Researcher: The target is ornithine cyclodeaminase: MKRHATAHWSGNLADGTGSLTTQSGALSDHAYSFKARFEDESGTSGTNPEELLAAAHAGCFTMQLSHLLAENGTPATDLDTKCIVSVEPKDGGGFEITRSALTLTAVVEGIEQDDFDAIADKAKNGCPMSVALGAIDITLGTQLQ

The starting minibinder is: SSMYEERRDELSTKVITSLMAGDFESAEGYLRELIEVLKILGLTEPAEDAEAILRVVKEKLAS

Folding the sequences together gives this model.
């Protein structure tokens, strides 16, 4: 199974602008630029690669967790995941992604805390996006309600 | 655009260019000015992002 996206870009890194299009149309000629990080006008500054990665990781983890909880016989009522991706300057110039931090709030009836903790950790380590990001720090904080 | 918006754009270019070059001494100076301008413009989230970058730059300079 394959999925694709395309990027178009004009200009240098600092002053250039581009657009992103995903296969599904979730993004369609959607603006992005490096400078947009310093132009926080809601809905006008565009997107960026790190927030798209954060969305992908949050989604991947949540789907994996949903599967494992159902497999345990305790399907989730609600799963709410936030992901924060950190991008930092690196020695010698450029930038690197250093961390993906997941925070989960879950409503799961009939599950014991220890079982929930083990299953959530298994989802963090086992989801395809976490495996692909194996070179960076991945953390998980949970709140079982 | 205002004088501060033009200064923001100019400083943003200098910050990015310095960081791509690994010139953390220049980046620190530009970031401090950029943060000030972002606060004047009321751009809270961009200012917080620039402060986070400045923290890492200062760590690089201290090592």
């Amino acid at each position: 199974m394959k999925r694709h996206a395309t990027a178009h870009w004009s200009g240098n890194l600092a002053d250039g602008t581009g657009s992103l299009t995903t296969q599904s149309g979730a993004l369609s000629d959607h603006a992005y630029s490096f400078k947009a990080r310093f132009e926080d006008e809601s809905g006008t500054s565009g997107t960026n690669p790190e927030e798209l990665l954060a969305a992908a990781h949050a989604g991947c983890f949540t789907m994996q967790l949903s599967h494992l909880l159902a497999e345990n016989g305790t399907p989730a009522t609600d799963l709410d995941t936030k992901c924060i991706v950190s991008v930092e300057p690196k020695d010698g110039g450029g930038f690197e992604i250093t961390r993906s931090a997941l925070t989960l709030t879950a409503v799961v009836e009939g599950i014991e805390q220890d079982d929930f903790d083990a299953i959530a950790d298994k989802a963090k380590n086992g989801c395809p996006m976490s495996v692909a990001l194996g070179a960076i720090d991945i953390t998980l904080g949970t709140q079982l309600q | 655009s205002s004088m501060y918006e033009e200064r923001r754009d100019e400083l943003s270019t200098k910050v990015i260019t310095s960081l791509m070059a690994g010139d953390f001494e220049s980046a620190e100076g530009y970031l401090r000015e950029l943060i000030e301008v972002l606060k004047i413009l009321g751009l809270t989230e961009p200012a917080e992002d620039a402060e986070a970058i400045l923290r890492v730059v200062k760590e690089k300079l201290a090592s």

Modeller: All structures and binding effects here come from computation, not measurement.

Researcher: What do L to Q at position 19 and K to H at position 60 do to the binder?

Modeller: Predicted affinity is far lower. In helix 1, the binder's L19 rests against target P89 and F95; polar glutamine loses P89. In helix 3, histidine trades a salt bridge with target D91 for hydrogen bonds. Either loss could matter, and the starting design remains the incumbent.

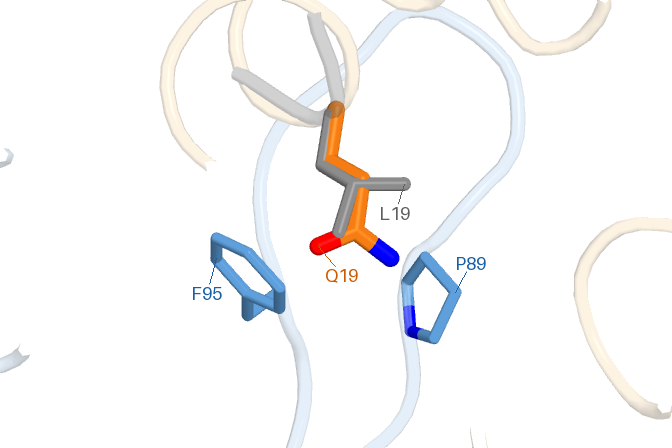
L to Q at position 19 beside target P89 and F95, with the old side chain gray, the new orange and target residues blue. Only one of the repeated predictions is pictured each time, with dashes for its possible hydrogen bonds; a bond that most other predictions lack is treated as absent in the text.

Researcher: What about L to K at position 19, L to F at 38 and E to Q at 45?

Modeller: This candidate scores far below the incumbent. No reliable binding arrangement emerges, so contacts cannot explain it. Positions 38 and 45 had little target contact, making lysine's charge beside hydrophobic target P89 and F95 a plausible suspect.

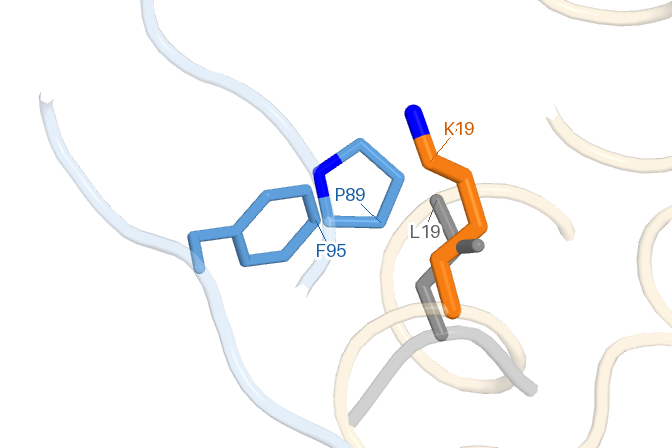
L to K at position 19, with target P89 and F95.

Researcher: And M to A at position 20 with L to F at 43?

Modeller: Predicted affinity increases, and this becomes the incumbent. Alanine gives up methionine's contacts with target L13 and F95 but forms a backbone hydrogen bond with G94. In the binder's loop, leucine only grazed the target, whereas phenylalanine lies along target E39, D40 and E41. Its broad ring may cover that stretch better, though neither replacement is tested alone.

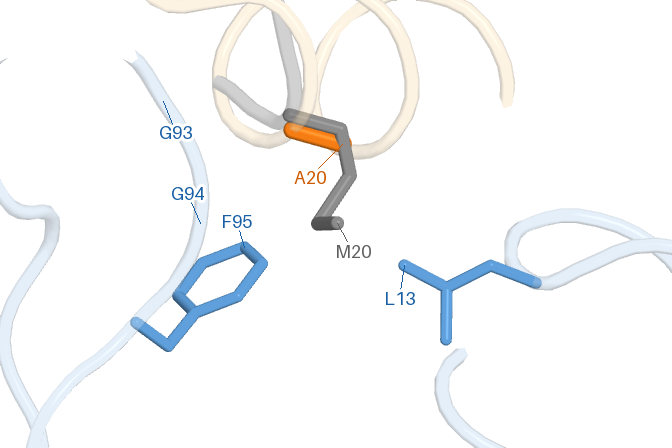
M to A at position 20, with target L13, G93, G94 and F95.

Researcher: Suppose we add R to H at position 8, I to T at 16 and L to F at 19?

Modeller: The predicted effect is strongly negative, and the binder's placement becomes uncertain. All three sit in helix 1. Its I16 had nestled among target L13, A14, F34 and K35, a largely hydrophobic site that smaller, polar threonine may suit poorly.

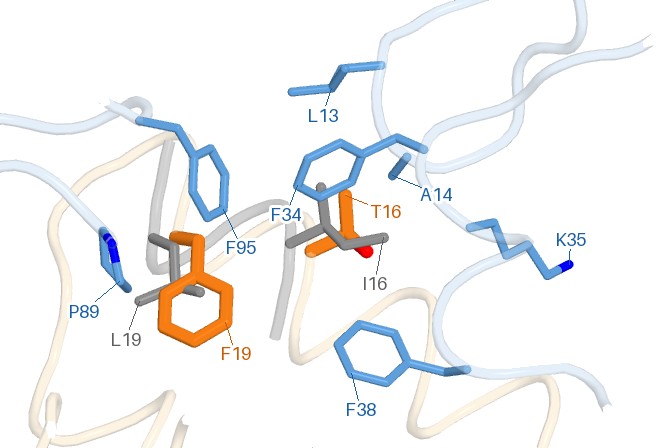
I to T at position 16 and L to F at 19, with target L13, F34, P89 and F95.

Researcher: How about F to Y at position 24, F to A at 43 and A to R at 50?

Modeller: Predicted affinity decreases sharply, with no trustworthy complex to inspect. Possibly alanine strips the loop's contact with target E39 to E41, arginine crowds target F38, or the new hydroxyl in helix 2 fits badly near target P89.

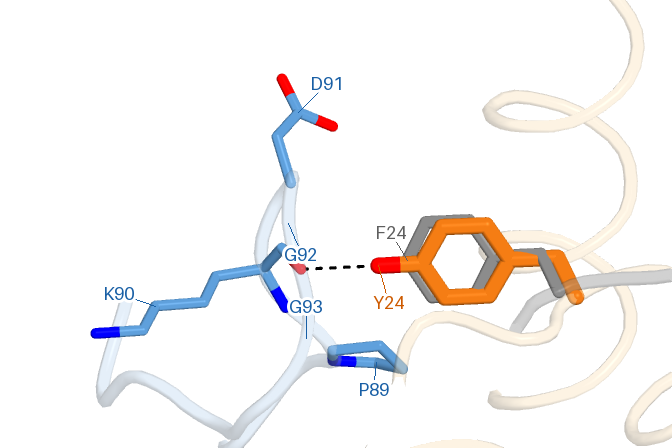
F to Y at position 24, with target P89, K90 and D91.

Researcher: What happens with T to S at position 13, A to N at 21 and P to A at 46?

Modeller: It scores below the incumbent. In helix 1, serine keeps threonine's hydrogen bonds to target D15 and K35 but loses its snug contact with A14 and D15, suggesting the methyl group is useful. The other two positions keep their contacts.

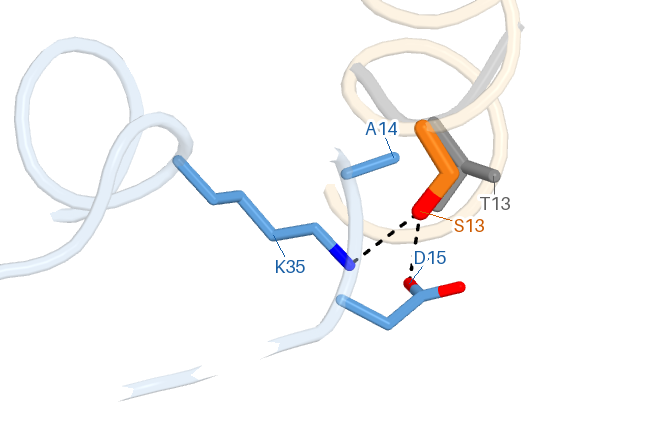
T to S at position 13, with target A14, D15 and K35.

Researcher: And R to L at position 8, A to V at 50 and I to W at 53?

Modeller: Predicted affinity is higher, so all three carry forward into a new incumbent. In helix 3, isoleucine at 53 reached only target P89; tryptophan spans F34, F38, P89 and F95 and hydrogen-bonds to V87's backbone. Leucine at 8 turns from target E39 to F38, which valine at 50 also engages. Fuller burial of this aromatic patch probably helps, but the credit cannot be divided.

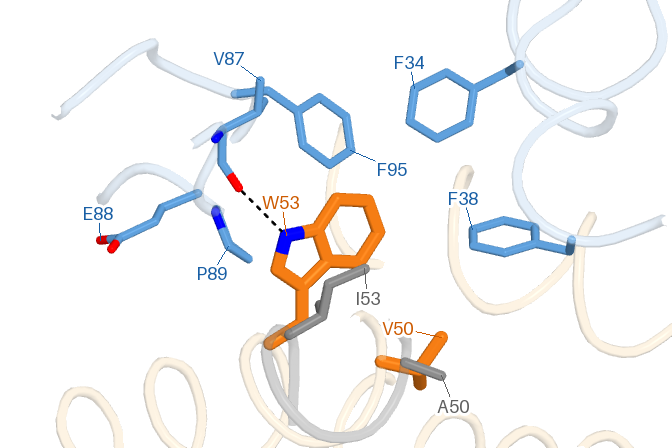
I to W at position 53 and A to V at 50, with target F34, F38, V87, P89 and F95.

Researcher: From there, what of T to S at position 13, I to V at 16 and W to I at 53?

Modeller: Predicted affinity is much lower. Serine loses target A14, valine loses F38, and isoleucine merely brushes P89, surrendering the aromatic contacts and backbone hydrogen bond. Shrinking all three likely leaves the hydrophobic patch underfilled.

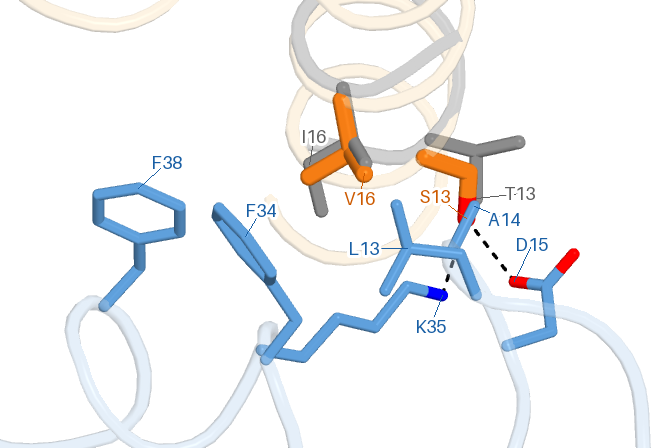
I to V at position 16 and T to S at 13, with target A14, D15, F34 and F38.

Researcher: What about L to I at position 38, F to M at 43 and V to I at 56?

Modeller: The predicted effect is negative. Contacts at 38 and 56 are unchanged, but methionine retains only target E41, and the binder's E45 loses its backbone hydrogen bond there. A flexible chain may support this loop less well than a ring.

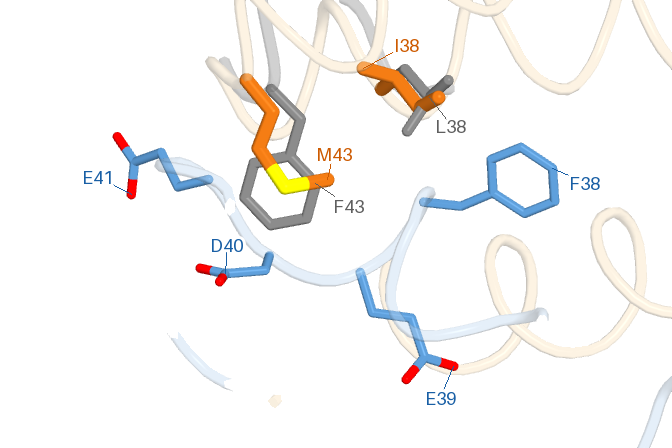
F to M at position 43 and L to I at 38, with target F38 through E41.

Researcher: And L to A at position 8, T to W at 13 and A to R at 21?

Modeller: That scores far below the incumbent. Alanine no longer reaches target F38. Tryptophan touches target A14 and D15 but loses the hydrogen bonds to D15 and K35, which probably depend on a small hydroxyl side chain. Position 21 stays peripheral.

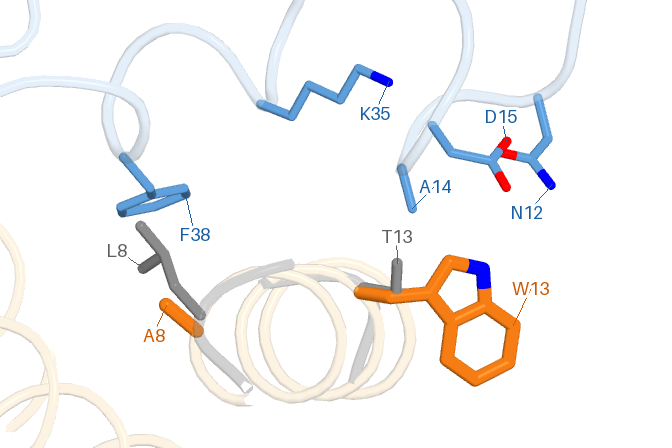
T to W at position 13 and L to A at 8, with target A14, D15, K35 and F38.

Researcher: How do A to Q at position 20, F to N at 43 and V to L at 56 fare?

Modeller: Predicted affinity decreases. Glutamine adds contact with target L13, and asparagine exchanges contact with E39 for a hydrogen bond to F38's backbone. However, leucine in helix 3 loses target P89, and the binder's W53 loses target F38. The lost hydrophobic contact may outweigh the gains.

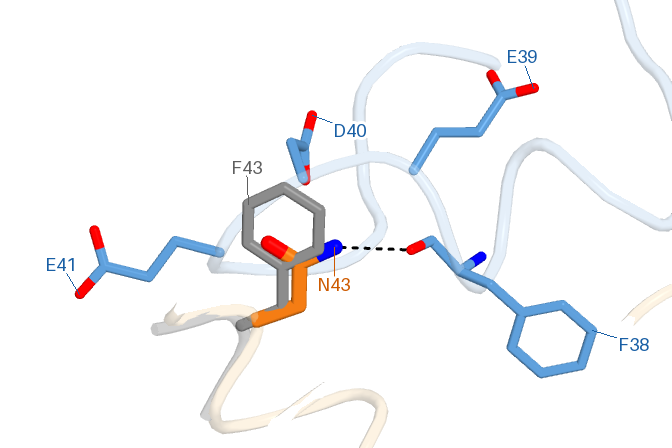
F to N at position 43, with target F38 through E41.

Researcher: What about I to F at position 16, A to G at 21 and E to R at 45?

Modeller: The predicted effect is strongly negative. Phenylalanine swaps target F38 for F95, while arginine stays against target E41 but leaves S42. The contacts hardly explain so large a drop; the ring may fit awkwardly, or glycine may loosen helix 1.

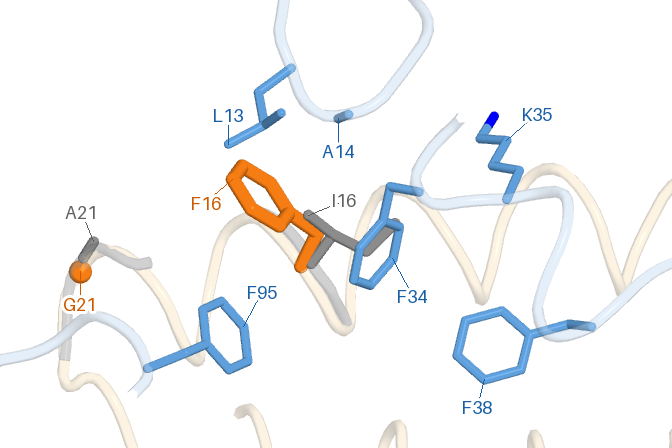
I to F at position 16 and A to G at 21, with target L13, F34, F38 and F95.

Researcher: And L to Y at position 8, L to M at 19 and F to Y at 43?

Modeller: Predicted affinity is far lower. Methionine preserves leucine's contacts, and tyrosine at 8 adds a hydrogen bond to target F38's backbone. Tyrosine at 43, though, keeps only target D40, and the binder's E45 lets go of target E41 and S42. Even an added hydroxyl may unsettle this loop.

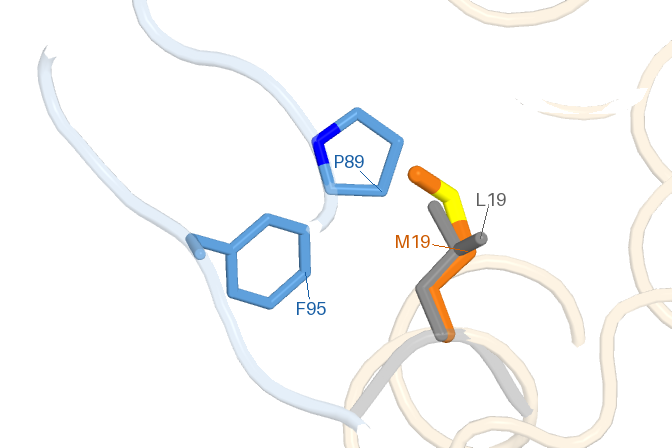
L to M at position 19, with target P89 and F95.

Researcher: Suppose we try S to E at position 12, I to V at 16 and F to R at 43?

Modeller: The candidate scores far below the incumbent. Positions 12 and 16 keep their partners. Arginine might seem suited to the target's acidic stretch, yet it touches only D40 and forms no salt bridge. Shape may count for more than charge there.

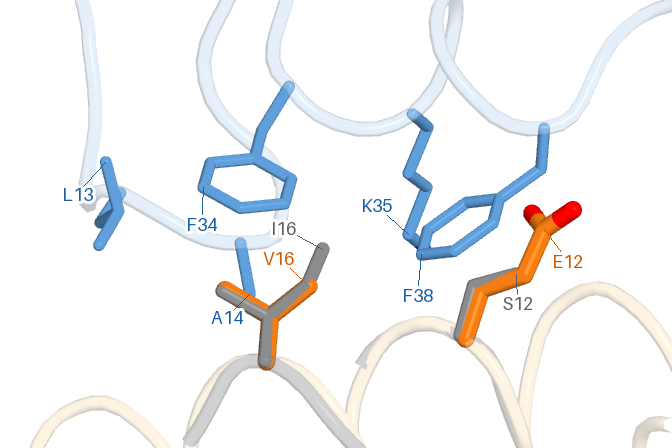
I to V at position 16 and S to E at 12, with target L13, F34, K35 and F38.

Researcher: What do L to F at position 19 and V to T at 57 give?

Modeller: Predicted affinity is lower. Phenylalanine still meets target P89 and F95, and position 57 remains marginal. But the binder's A20 loses its hydrogen bond to target G94, and its I16 loses target F38, so the larger ring may displace helix 1.

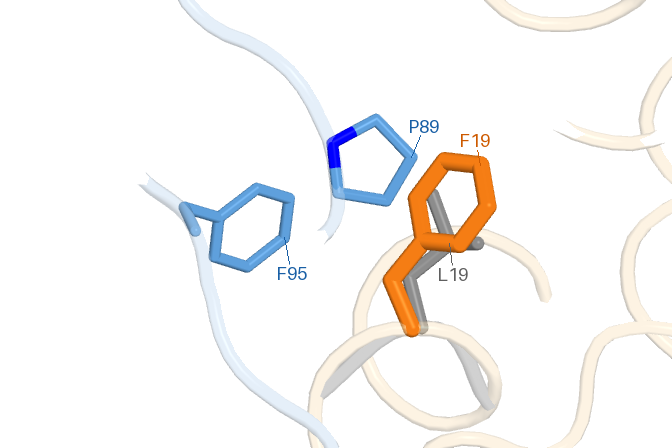
L to F at position 19, with target P89 and F95.

Researcher: And L to F at position 8 with K to L at 60?

Modeller: The predicted effect is negative. Phenylalanine keeps target F38 and adds E39. Leucine touches target P89 and D91 but, being uncharged, cannot keep lysine's salt bridge to D91, a plausible cost. The binder's contacts with target E41 also thin out.

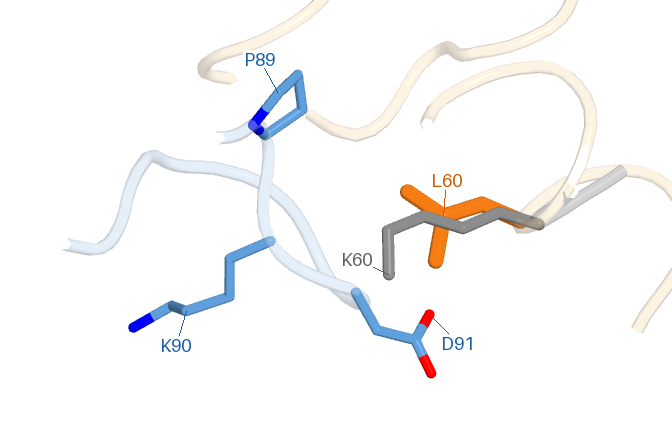
K to L at position 60, with target P89, K90 and D91.

Researcher: What about F to Y at position 24, F to H at 43 and P to Y at 46?

Modeller: Predicted affinity decreases steeply. Each replacement adds hydrogen bonding: 24 to the backbone of target K90 and G93, 43 to E41, and 46 to D40's backbone. Yet 24 loses its close fit against target P89 to D91, and 43 loses E39 and D40. Exposed hydrogen bonds compete with water and may not repay those losses.

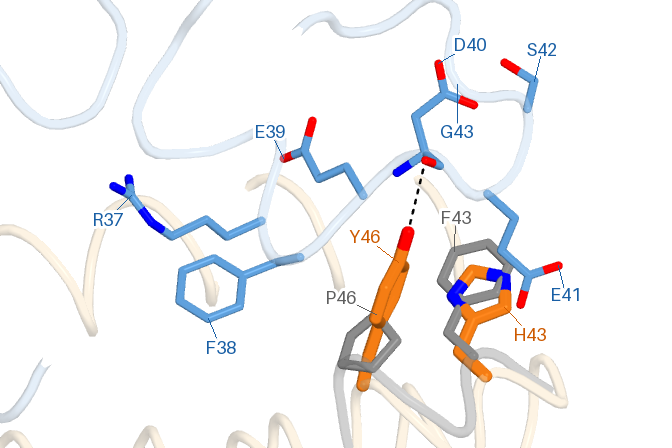
P to Y at position 46 and F to H at 43, with target F38 through S42.

Researcher: Which design is best overall?

Modeller: The incumbent carrying L8, A20, F43, V50 and W53, whose predicted affinity is far higher than the start's: SSMYEERLDELSTKVITSLAAGDFESAEGYLRELIEVLKILGFTEPAEDVEAWLRVVKEKLAS

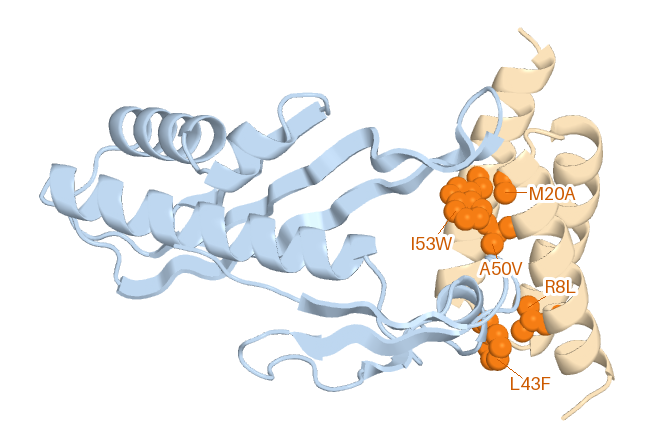
The whole final complex, with the target pale blue, the binder pale orange and side chains that differ from the start as orange spheres.

Researcher: What does this target want from a binder?

Modeller: The predictions favor hydrophobic coverage of target F34, F38, P89 and F95, using the binder's W53 and well-fitting aliphatic side chains at L8, I16, L19, V50 and V56. Around that core, they favor binder T13 hydrogen-bonding to target D15 and K35, small A20 beside target G94, F24 against target P89 to D91, F43 along target E39 to E41, and positively charged K60 paired with target D91.

Replacements always came in groups, so individual preferences are inferences. Still, the predictions argue against shrinking the core, putting polar groups at 16 or 19, replacing F43, removing the charge at 60, or trading hydrophobic contact for surface hydrogen bonds.